Mutational analysis of a minibinder against a winged helix-turn-helix regulator

The starting design is an 80-residue minibinder that lays a strand, a loop and a helix against its target, a winged helix-turn-helix transcriptional regulator from Halobacteria.

Target sequence: MDKTKRGVDAWREHTTAFDRVRSIAEGVDRPRTAKYIAEEAAVSKTTAHEHLKRLAEMDIIRPVDGEDATRYEPDPLYARFRTLRRLINDHDHEELLELKSDLQENIEGFREQYEVGSPETLREQAAETESSTETREIIRDASDWELALYHLSITNDAINNYSEYADLDNRLHA

Starting design: SLRRIKLEVPKPGVELIGKKIKWMPIELVVPEEAVPAIKEAEKRFKEEAKKARTQEELQHLQRSFLEEVDEIIDEVEARQ

The two are predicted to dock like this:
Amino acid sequence: MDKTKRGVDAWREHTTAFDRVRSIAEGVDRPRTAKYIAEEAAVSKTTAHEHLKRLAEMDIIRPVDGEDATRYEPDPLYARFRTLRRLINDHDHEELLELKSDLQENIEGFREQYEVGSPETLREQAAETESSTETREIIRDASDWELALYHLSITNDAINNYSEYADLDNRLHA
Amino acid sequence: SLRRIKLEVPKPGVELIGKKIKWMPIELVVPEEAVPAIKEAEKRFKEEAKKARTQEELQHLQRSFLEEVDEIIDEVEARQ
Repeated sequence: MDKTKRGVDAWREHTTAFDRVRSIAEGVDRPRTAKYIAEEAAVSKTTAHEHLKRLAEMDIIRPVDGEDATRYEPDPLYARFRTLRRLINDHDHEELLELKSDLQENIEGFREQYEVGSPETLREQAAETESSTETREIIRDASDWELALYHLSITNDAINNYSEYADLDNRLHA
Repeated sequence: SLRRIKLEVPKPGVELIGKKIKWMPIELVVPEEAVPAIKEAEKRFKEEAKKARTQEELQHLQRSFLEEVDEIIDEVEARQ
């Protein structure tokens, strides 16, 4: 009974295969194959495929046609509403306003640093830069800026929905 | 001799926006001699996890941490 236990095996014992597959698939930055997701979730490819098919039928994950194999990514609407619900559940109104302010400050920081109005324009600036180090920094900042804009959109929706729910039921807890 | 320890990993489905990482304990049984190195690796992982900007990045940091734990165990056992 007292045998050395590997870290991955301990993780598997404290989670379910379905939860690992769902968590990996919901977190990918770009569409990934079932093989990739299986490796990351520490399950067989067959197990990953079965759970991904189920998740797709539930509209949690979206299949995307790839050149050699079906790929999977988070369903955009599900991901947005899941994030919205968590923001409402985890934050009171004042905390959401503070988060909004922090995101706006970050976005304005990018605009001031690079003197451009959007992440798309910033990426165009990177294409004209000859330094490989500077190019990588600009592309990373453009991605961070785009993510901040996305989060700001959801945070605004959380603020709007929070007020509506606060008026209509007793789920408010500070 | 072997020792039972707890390490913390992110709960599946963690959201990074607007909240702290929610940690869950996992229980391991490891050689006593490996414990200090494993705890040091956990500390580094937690510090790097706070800097993760995406879920996939956090997932990769966790995997690297667990692989490092396994390497530490292998190294200690090989010294037998």

The binder's second strand runs along the target's N-terminal segment, pairing backbones with target Lys5. The loop containing binder residues 12 to 17 reaches from target Thr15 to Arg86 and His151. The binder's second helix begins near target Gly27 and Asp29 and ends beside Thr4 and Arg6. All structures here are models, and the effect of each mutation on binding is computed rather than measured. Each mutant is made from, and compared with, the working design, the best one found up to that point.

The first mutant combines E15W, I26T and V29Y, and its predicted affinity is far lower. Trp15 still lies against target Thr83 and Arg86 but lacks the glutamate's hydrogen bond to Thr83. Thr26 keeps its contacts with target Ala10 and His14, while Tyr29 loses the backbone pairing with target Lys5. Disturbing that strand edge may be costly, although the three effects cannot be separated.

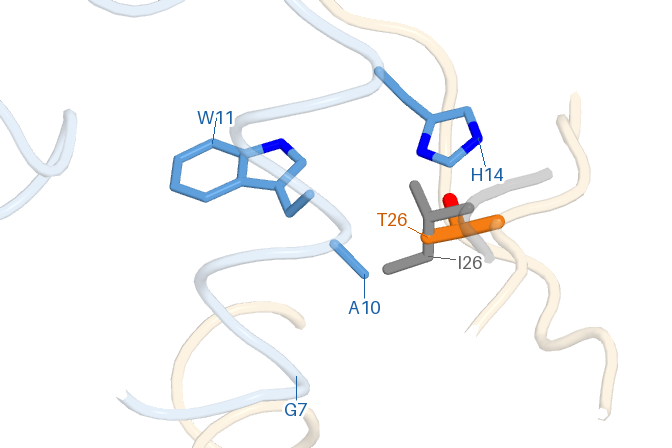
I26T beside target Ala10, Trp11 and His14, with the old side chain in gray, the new one in orange and the target in blue. The close-ups each come from a single predicted structure, whose polar contacts are dashed; a bond that most other predictions lack is treated as absent in the text.

Together, I17L, G18K and E27F are predicted to be strongly deleterious. The original Ile17 rests against target Thr83, Leu87 and His151, whereas binder Gly18 and Glu27 only graze the target. The mutant cannot be placed reliably, so there are no new contacts to explain the result.

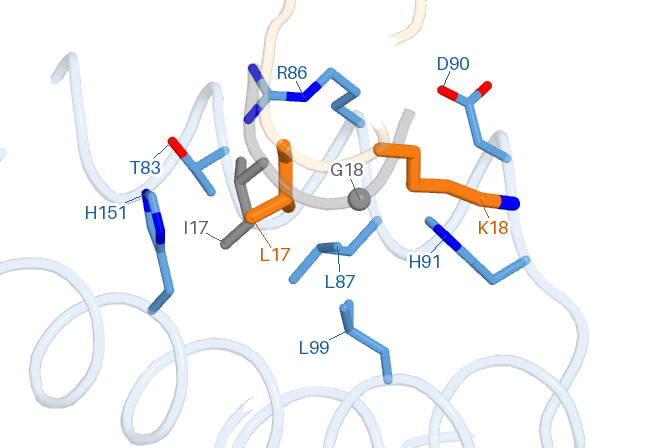
I17L and G18K near target Thr83, Leu87, His91 and His151.

A mutant carrying E15D, K19F and T54S is far inferior by the score. Its placement is also uncertain. Aspartate is shorter than glutamate and might not reach target Thr83, and serine offers target Asp29 less surface than threonine does. Binder Lys19 had no consistent contact to lose.

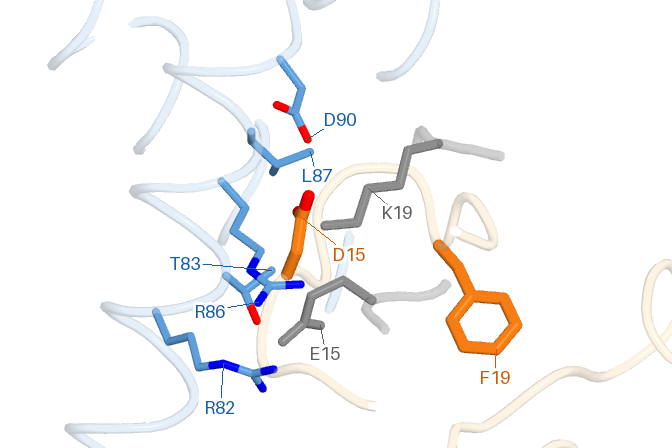
E15D and K19F, overlaid on the earlier design's pose, near target Thr83, Arg86 and Asp90.

Predicted affinity is lower with G13K, I26L and Q59Y. The backbone of binder Gly13 hydrogen-bonds to target Ser23, Arg82 and Arg86. Lys13 loses these bonds and brings a positive charge close to target Arg22, a plausible source of the penalty. Leu26 adds contact with target Trp11, and Tyr59 exchanges a hydrogen bond to the target's Ser23 backbone for packing.

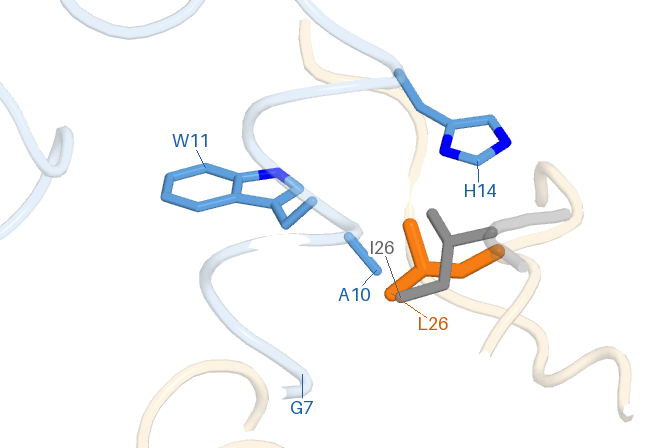
I26L among target Gly7, Ala10, Trp11 and His14.

The combination V14A, E56W and L66D is predicted to be highly deleterious. No dependable model of the complex emerges. Binder Val14 had little contact, but Glu56 made polar bonds with target Arg32 and Tyr36, and Leu66 covered target Gly7, Val8 and Trp11. Placing a carboxylate on that nonpolar patch is likely to be expensive, since it must shed water without gaining a charged partner.

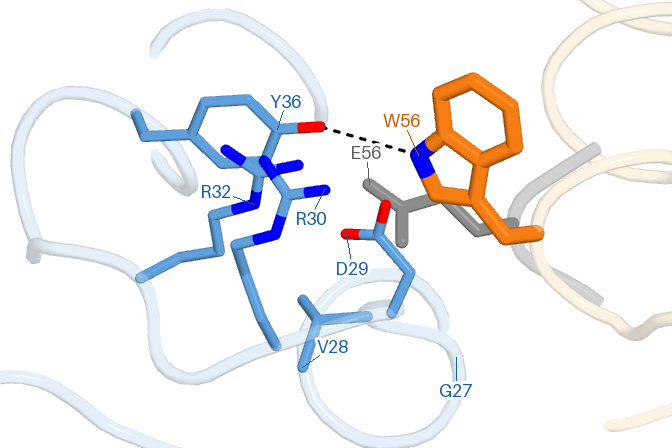
E56W near target Asp29, Arg32 and Tyr36.

On its own, I17L is predicted to be beneficial. Leucine keeps the contacts with target Thr83, Leu87 and His151 and also reaches Leu99 and Leu103. It is the same size as isoleucine but branches farther from the backbone, which appears to suit this largely hydrophobic pocket. The earlier loss with I17L therefore probably arose from G18K, E27F or both. This mutant becomes the working design.

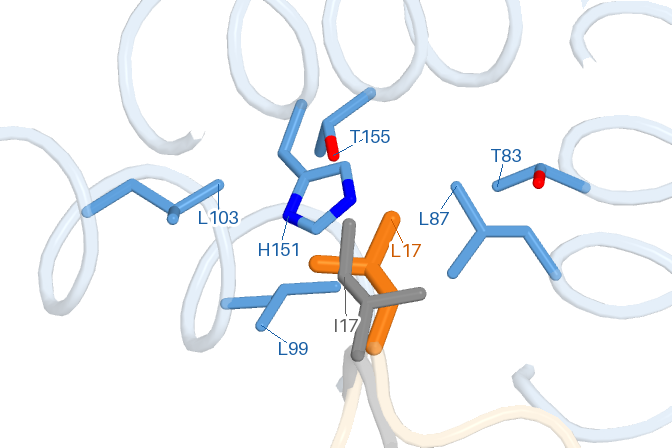
I17L among target Thr83, Leu87, Leu99, Leu103 and His151.

Adding G18N, E56K and I73Y gives a mutant that is inferior by the score. Lys56 forms a salt bridge with target Asp29, but it now faces the like charge of Arg32 and loses the hydrogen bond to Tyr36. With both charges present on the target here, a reversal exchanges one repulsion for another. Asn18 gains contact with target His91, while Tyr73 loses the isoleucine's light touch on target Thr4 and Arg6.

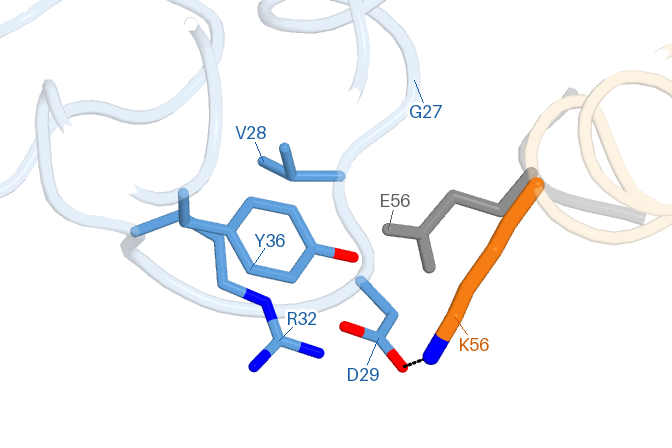
E56K beside target Asp29, Arg32 and Tyr36.

The single mutation P12L gives a far lower predicted affinity. Binder Pro12 sits against target Thr15 and Asp19, and with leucine the complex is no longer modelled with confidence. Proline restricts backbone rotation, so it may hold the loop in the shape that lets the neighboring Gly13 make its hydrogen bonds.

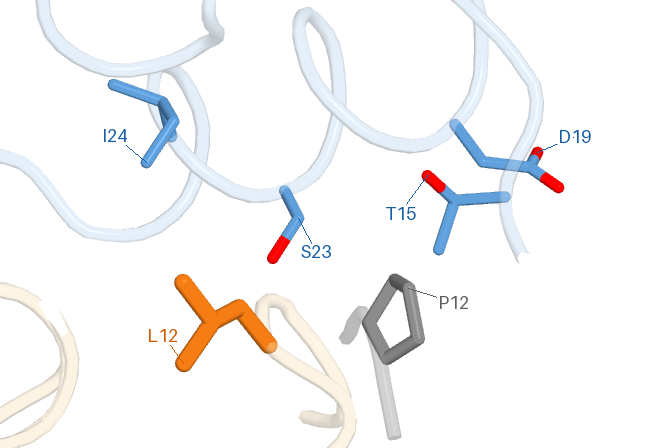
P12L, overlaid on the earlier design's pose, near target Thr15 and Asp19.

D74W is predicted to be neutral. The salt bridge from binder Asp74 to target Arg6 disappears, and the tryptophan finds no lasting contact. The bridge seems to contribute little, as is common for ion pairs that compete with water. The working design keeps Asp74.

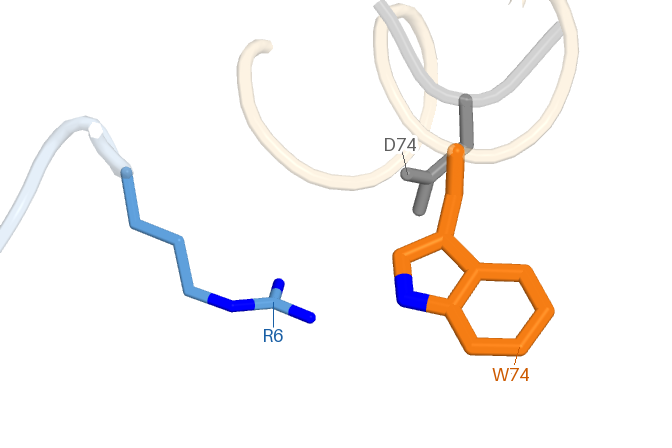
D74W near target Arg6.

With L17Q, predicted affinity is lower. Glutamine gives up the leucine's packing and only brushes target Arg86 and His151, and binder Gly13 loses its hydrogen bond to Arg86. A polar amide is apparently a poor match for the pocket's leucines, and the effect extends to the surrounding loop.

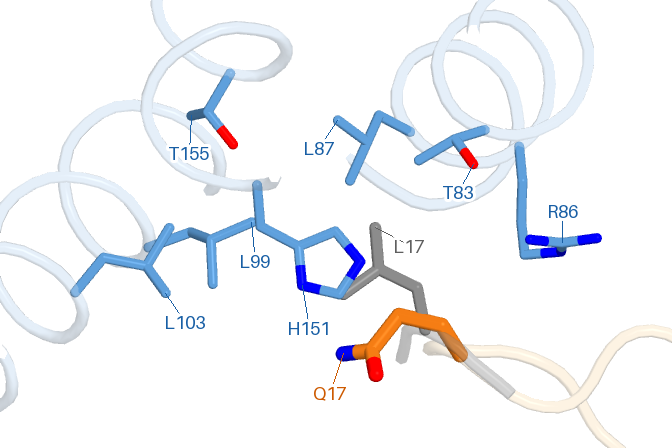
L17Q near target Arg86, Leu87, Leu99, Leu103 and His151.

E56L leaves the score essentially unchanged. Leu56 still touches target Asp29 but loses the salt bridge to Arg32 and the hydrogen bonds to Tyr36 and the Asp29 backbone. It also removes the glutamate's repulsion from Asp29, so gains and losses may cancel. A residue with many contacts need not be indispensable. Glu56 stays in the working design.

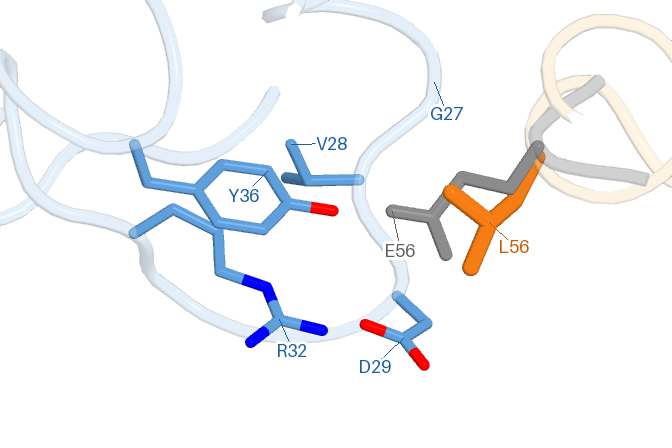
E56L beside target Asp29, Arg32 and Tyr36.

The mutant with L17Y, P25T and D70Q is far inferior by the score. Tyr17 touches target Leu103 and His151 but loses Thr83, Leu87 and Leu99, suggesting that the ring does not seat as leucine does. Gln70 loses the aspartate's hydrogen bonds with target Arg6 and Gly7, while Thr25, like proline, only skims target His14. Either loss could account for the result.

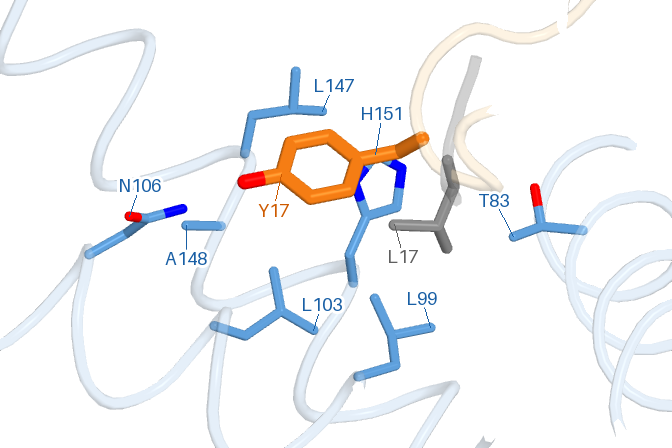
L17Y near target Thr83, Leu99, Leu103 and His151.

L2F, L28F and Q55M are jointly predicted to be deleterious. Phe2 contacts target Thr4 instead of Lys3, Phe28 adds target Gly7 to its contact with Ala10, and Met55 stays against target Gly27. However, binder Val29 loses its backbone pairing with target Lys5. The larger side chains may displace the strand, at a cost that outweighs the added packing.

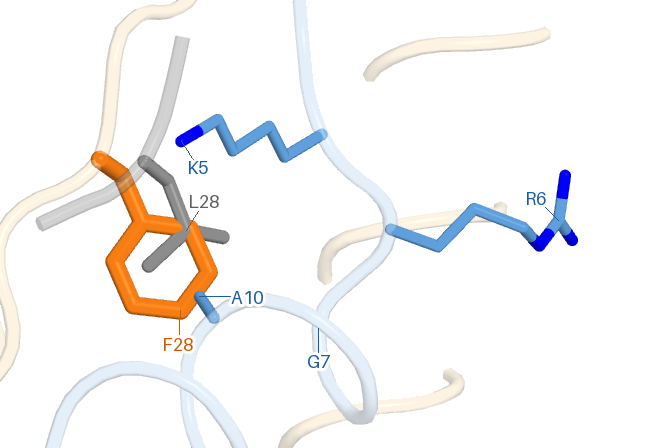
L28F beside target Lys5, Arg6, Gly7 and Ala10.

Combining P25E, Q55E and Q59N yields a mutant that is superior by the score. Glu55 keeps the contact with target Gly27 and adds a salt bridge to Arg82. Asn59 remains against target Ile24 but loses the hydrogen bond to the Ser23 backbone, and Glu25 hardly engages target His14. Binder Leu28 also gains contact with target Arg6 and Gly7. The new ion pair is an attractive explanation, though no mutant isolates it. All three mutations enter the working design.

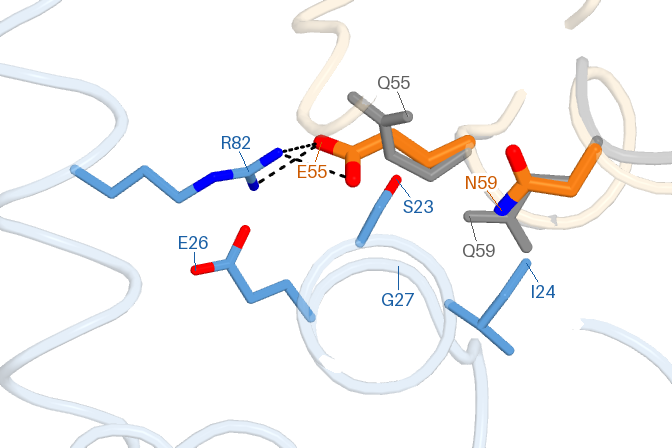
Q59N and Q55E near target Ser23, Ile24, Gly27 and Arg82.

Predicted affinity is much lower for P12L, V14S and E67N, and the binder's position becomes uncertain. Binder Val14 had a backbone hydrogen bond to target Arg82, while Glu67 had no regular partner. Because P12L alone had a similarly large effect, losing the proline is probably sufficient to explain this one.

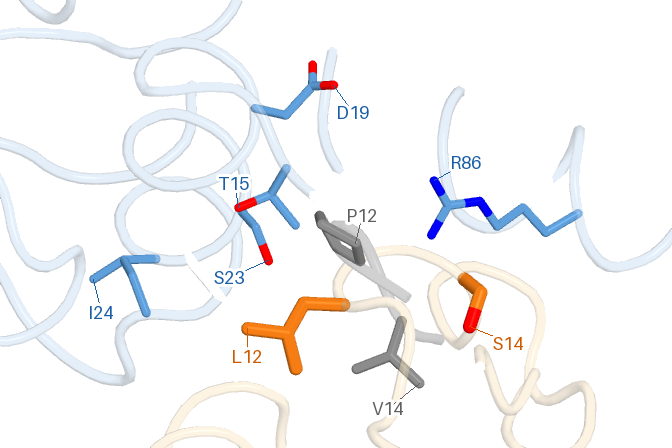
P12L and V14S, overlaid on the earlier design's pose, near target Thr15, Asp19 and Arg86.

R4N, E55N and H60M make a mutant that is inferior by the score. Each removes a polar interaction with the target: the Arg4 salt bridge to target Asp2, the Glu55 salt bridge to target Arg82, and the His60 hydrogen bond to target Tyr36. New backbone hydrogen bonds elsewhere apparently do not compensate. The result is consistent with a useful charge at binder position 55 but does not establish it.

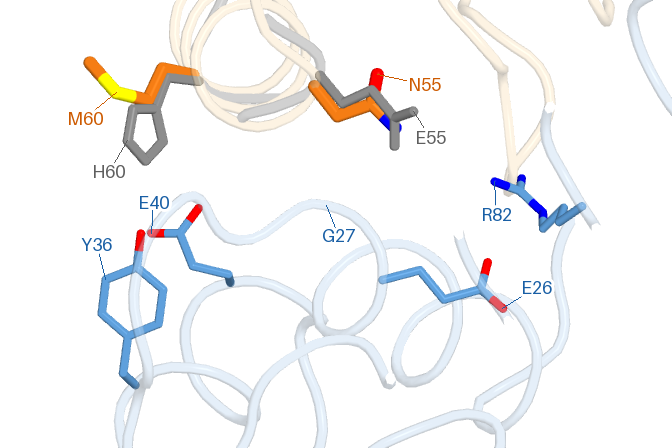
E55N and H60M near target Gly27, Tyr36 and Arg82.

The set L2W, P12Y and E56V is predicted to be strongly deleterious. Tyr12 touches more of the target than proline does, adding Arg20 and Ser23, but lacks its backbone restraint. Trp2 loses contact with target Lys3, Val56 loses the glutamate's polar bonds, and binder Val29 no longer pairs with target Lys5. Since leucine is tolerated at position 56, the other two mutations are the likelier causes.

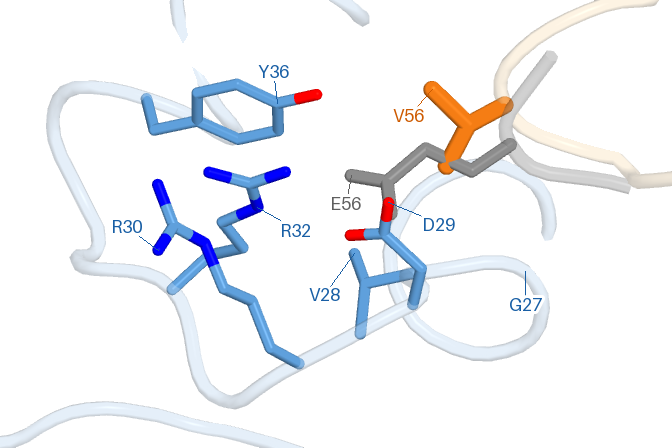
E56V beside target Val28, Asp29, Arg32 and Tyr36.

With M24R, E25M and E77A, predicted affinity is far lower. Binder Met24 lies against target His14 and Thr15, which the charged Arg24 only grazes. Ala77 cannot keep the hydrogen bond to target Thr4, and Met25 remains marginal. Binder Pro12 also loses its contacts with target Thr15 and Asp19, so the methionine may help support the loop.

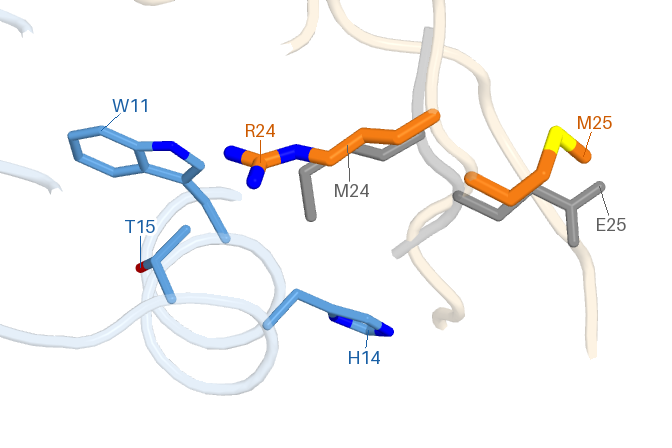
M24R and E25M near target Trp11, His14 and Thr15.

The best design overall carries I17L, P25E, Q55E and Q59N. It is far superior to the starting design by the score, and its interface is modelled with confidence.

Final design: SLRRIKLEVPKPGVELLGKKIKWMEIELVVPEEAVPAIKEAEKRFKEEAKKARTEEELNHLQRSFLEEVDEIIDEVEARQ

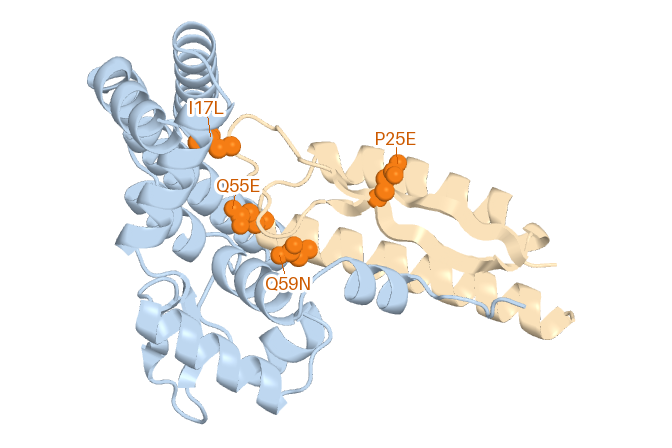
The whole final complex, with the target in pale blue, the binder in pale orange and the side chains that differ from the start as orange spheres.

The predictions most clearly favor two features of the binder's loop, each tested by single mutations. Position 17 does best with leucine, in the pocket formed by target Leu87, Leu99, Leu103 and His151. Position 12 favors proline against target Thr15 and Asp19. Glutamine at 17 and leucine at 12 are best avoided, and tyrosine at either site appears only in poorly scoring mutants.

Less directly, the predictions favor a binder with glycine at 13, glutamate at 55 facing target Arg82, and aspartate at 70 beside target Arg6 and Gly7. They also favor nonpolar side chains at binder positions 24, 26, 28 and 66, covering the target from Gly7 to Thr15. The backbone pairing of binder Val29 with target Lys5 seems worth preserving, since every mutant seen to lose it has bulkier residues nearby and lower predicted affinity. By contrast, the salt bridges at binder positions 56 and 74 can each be given up with little predicted cost.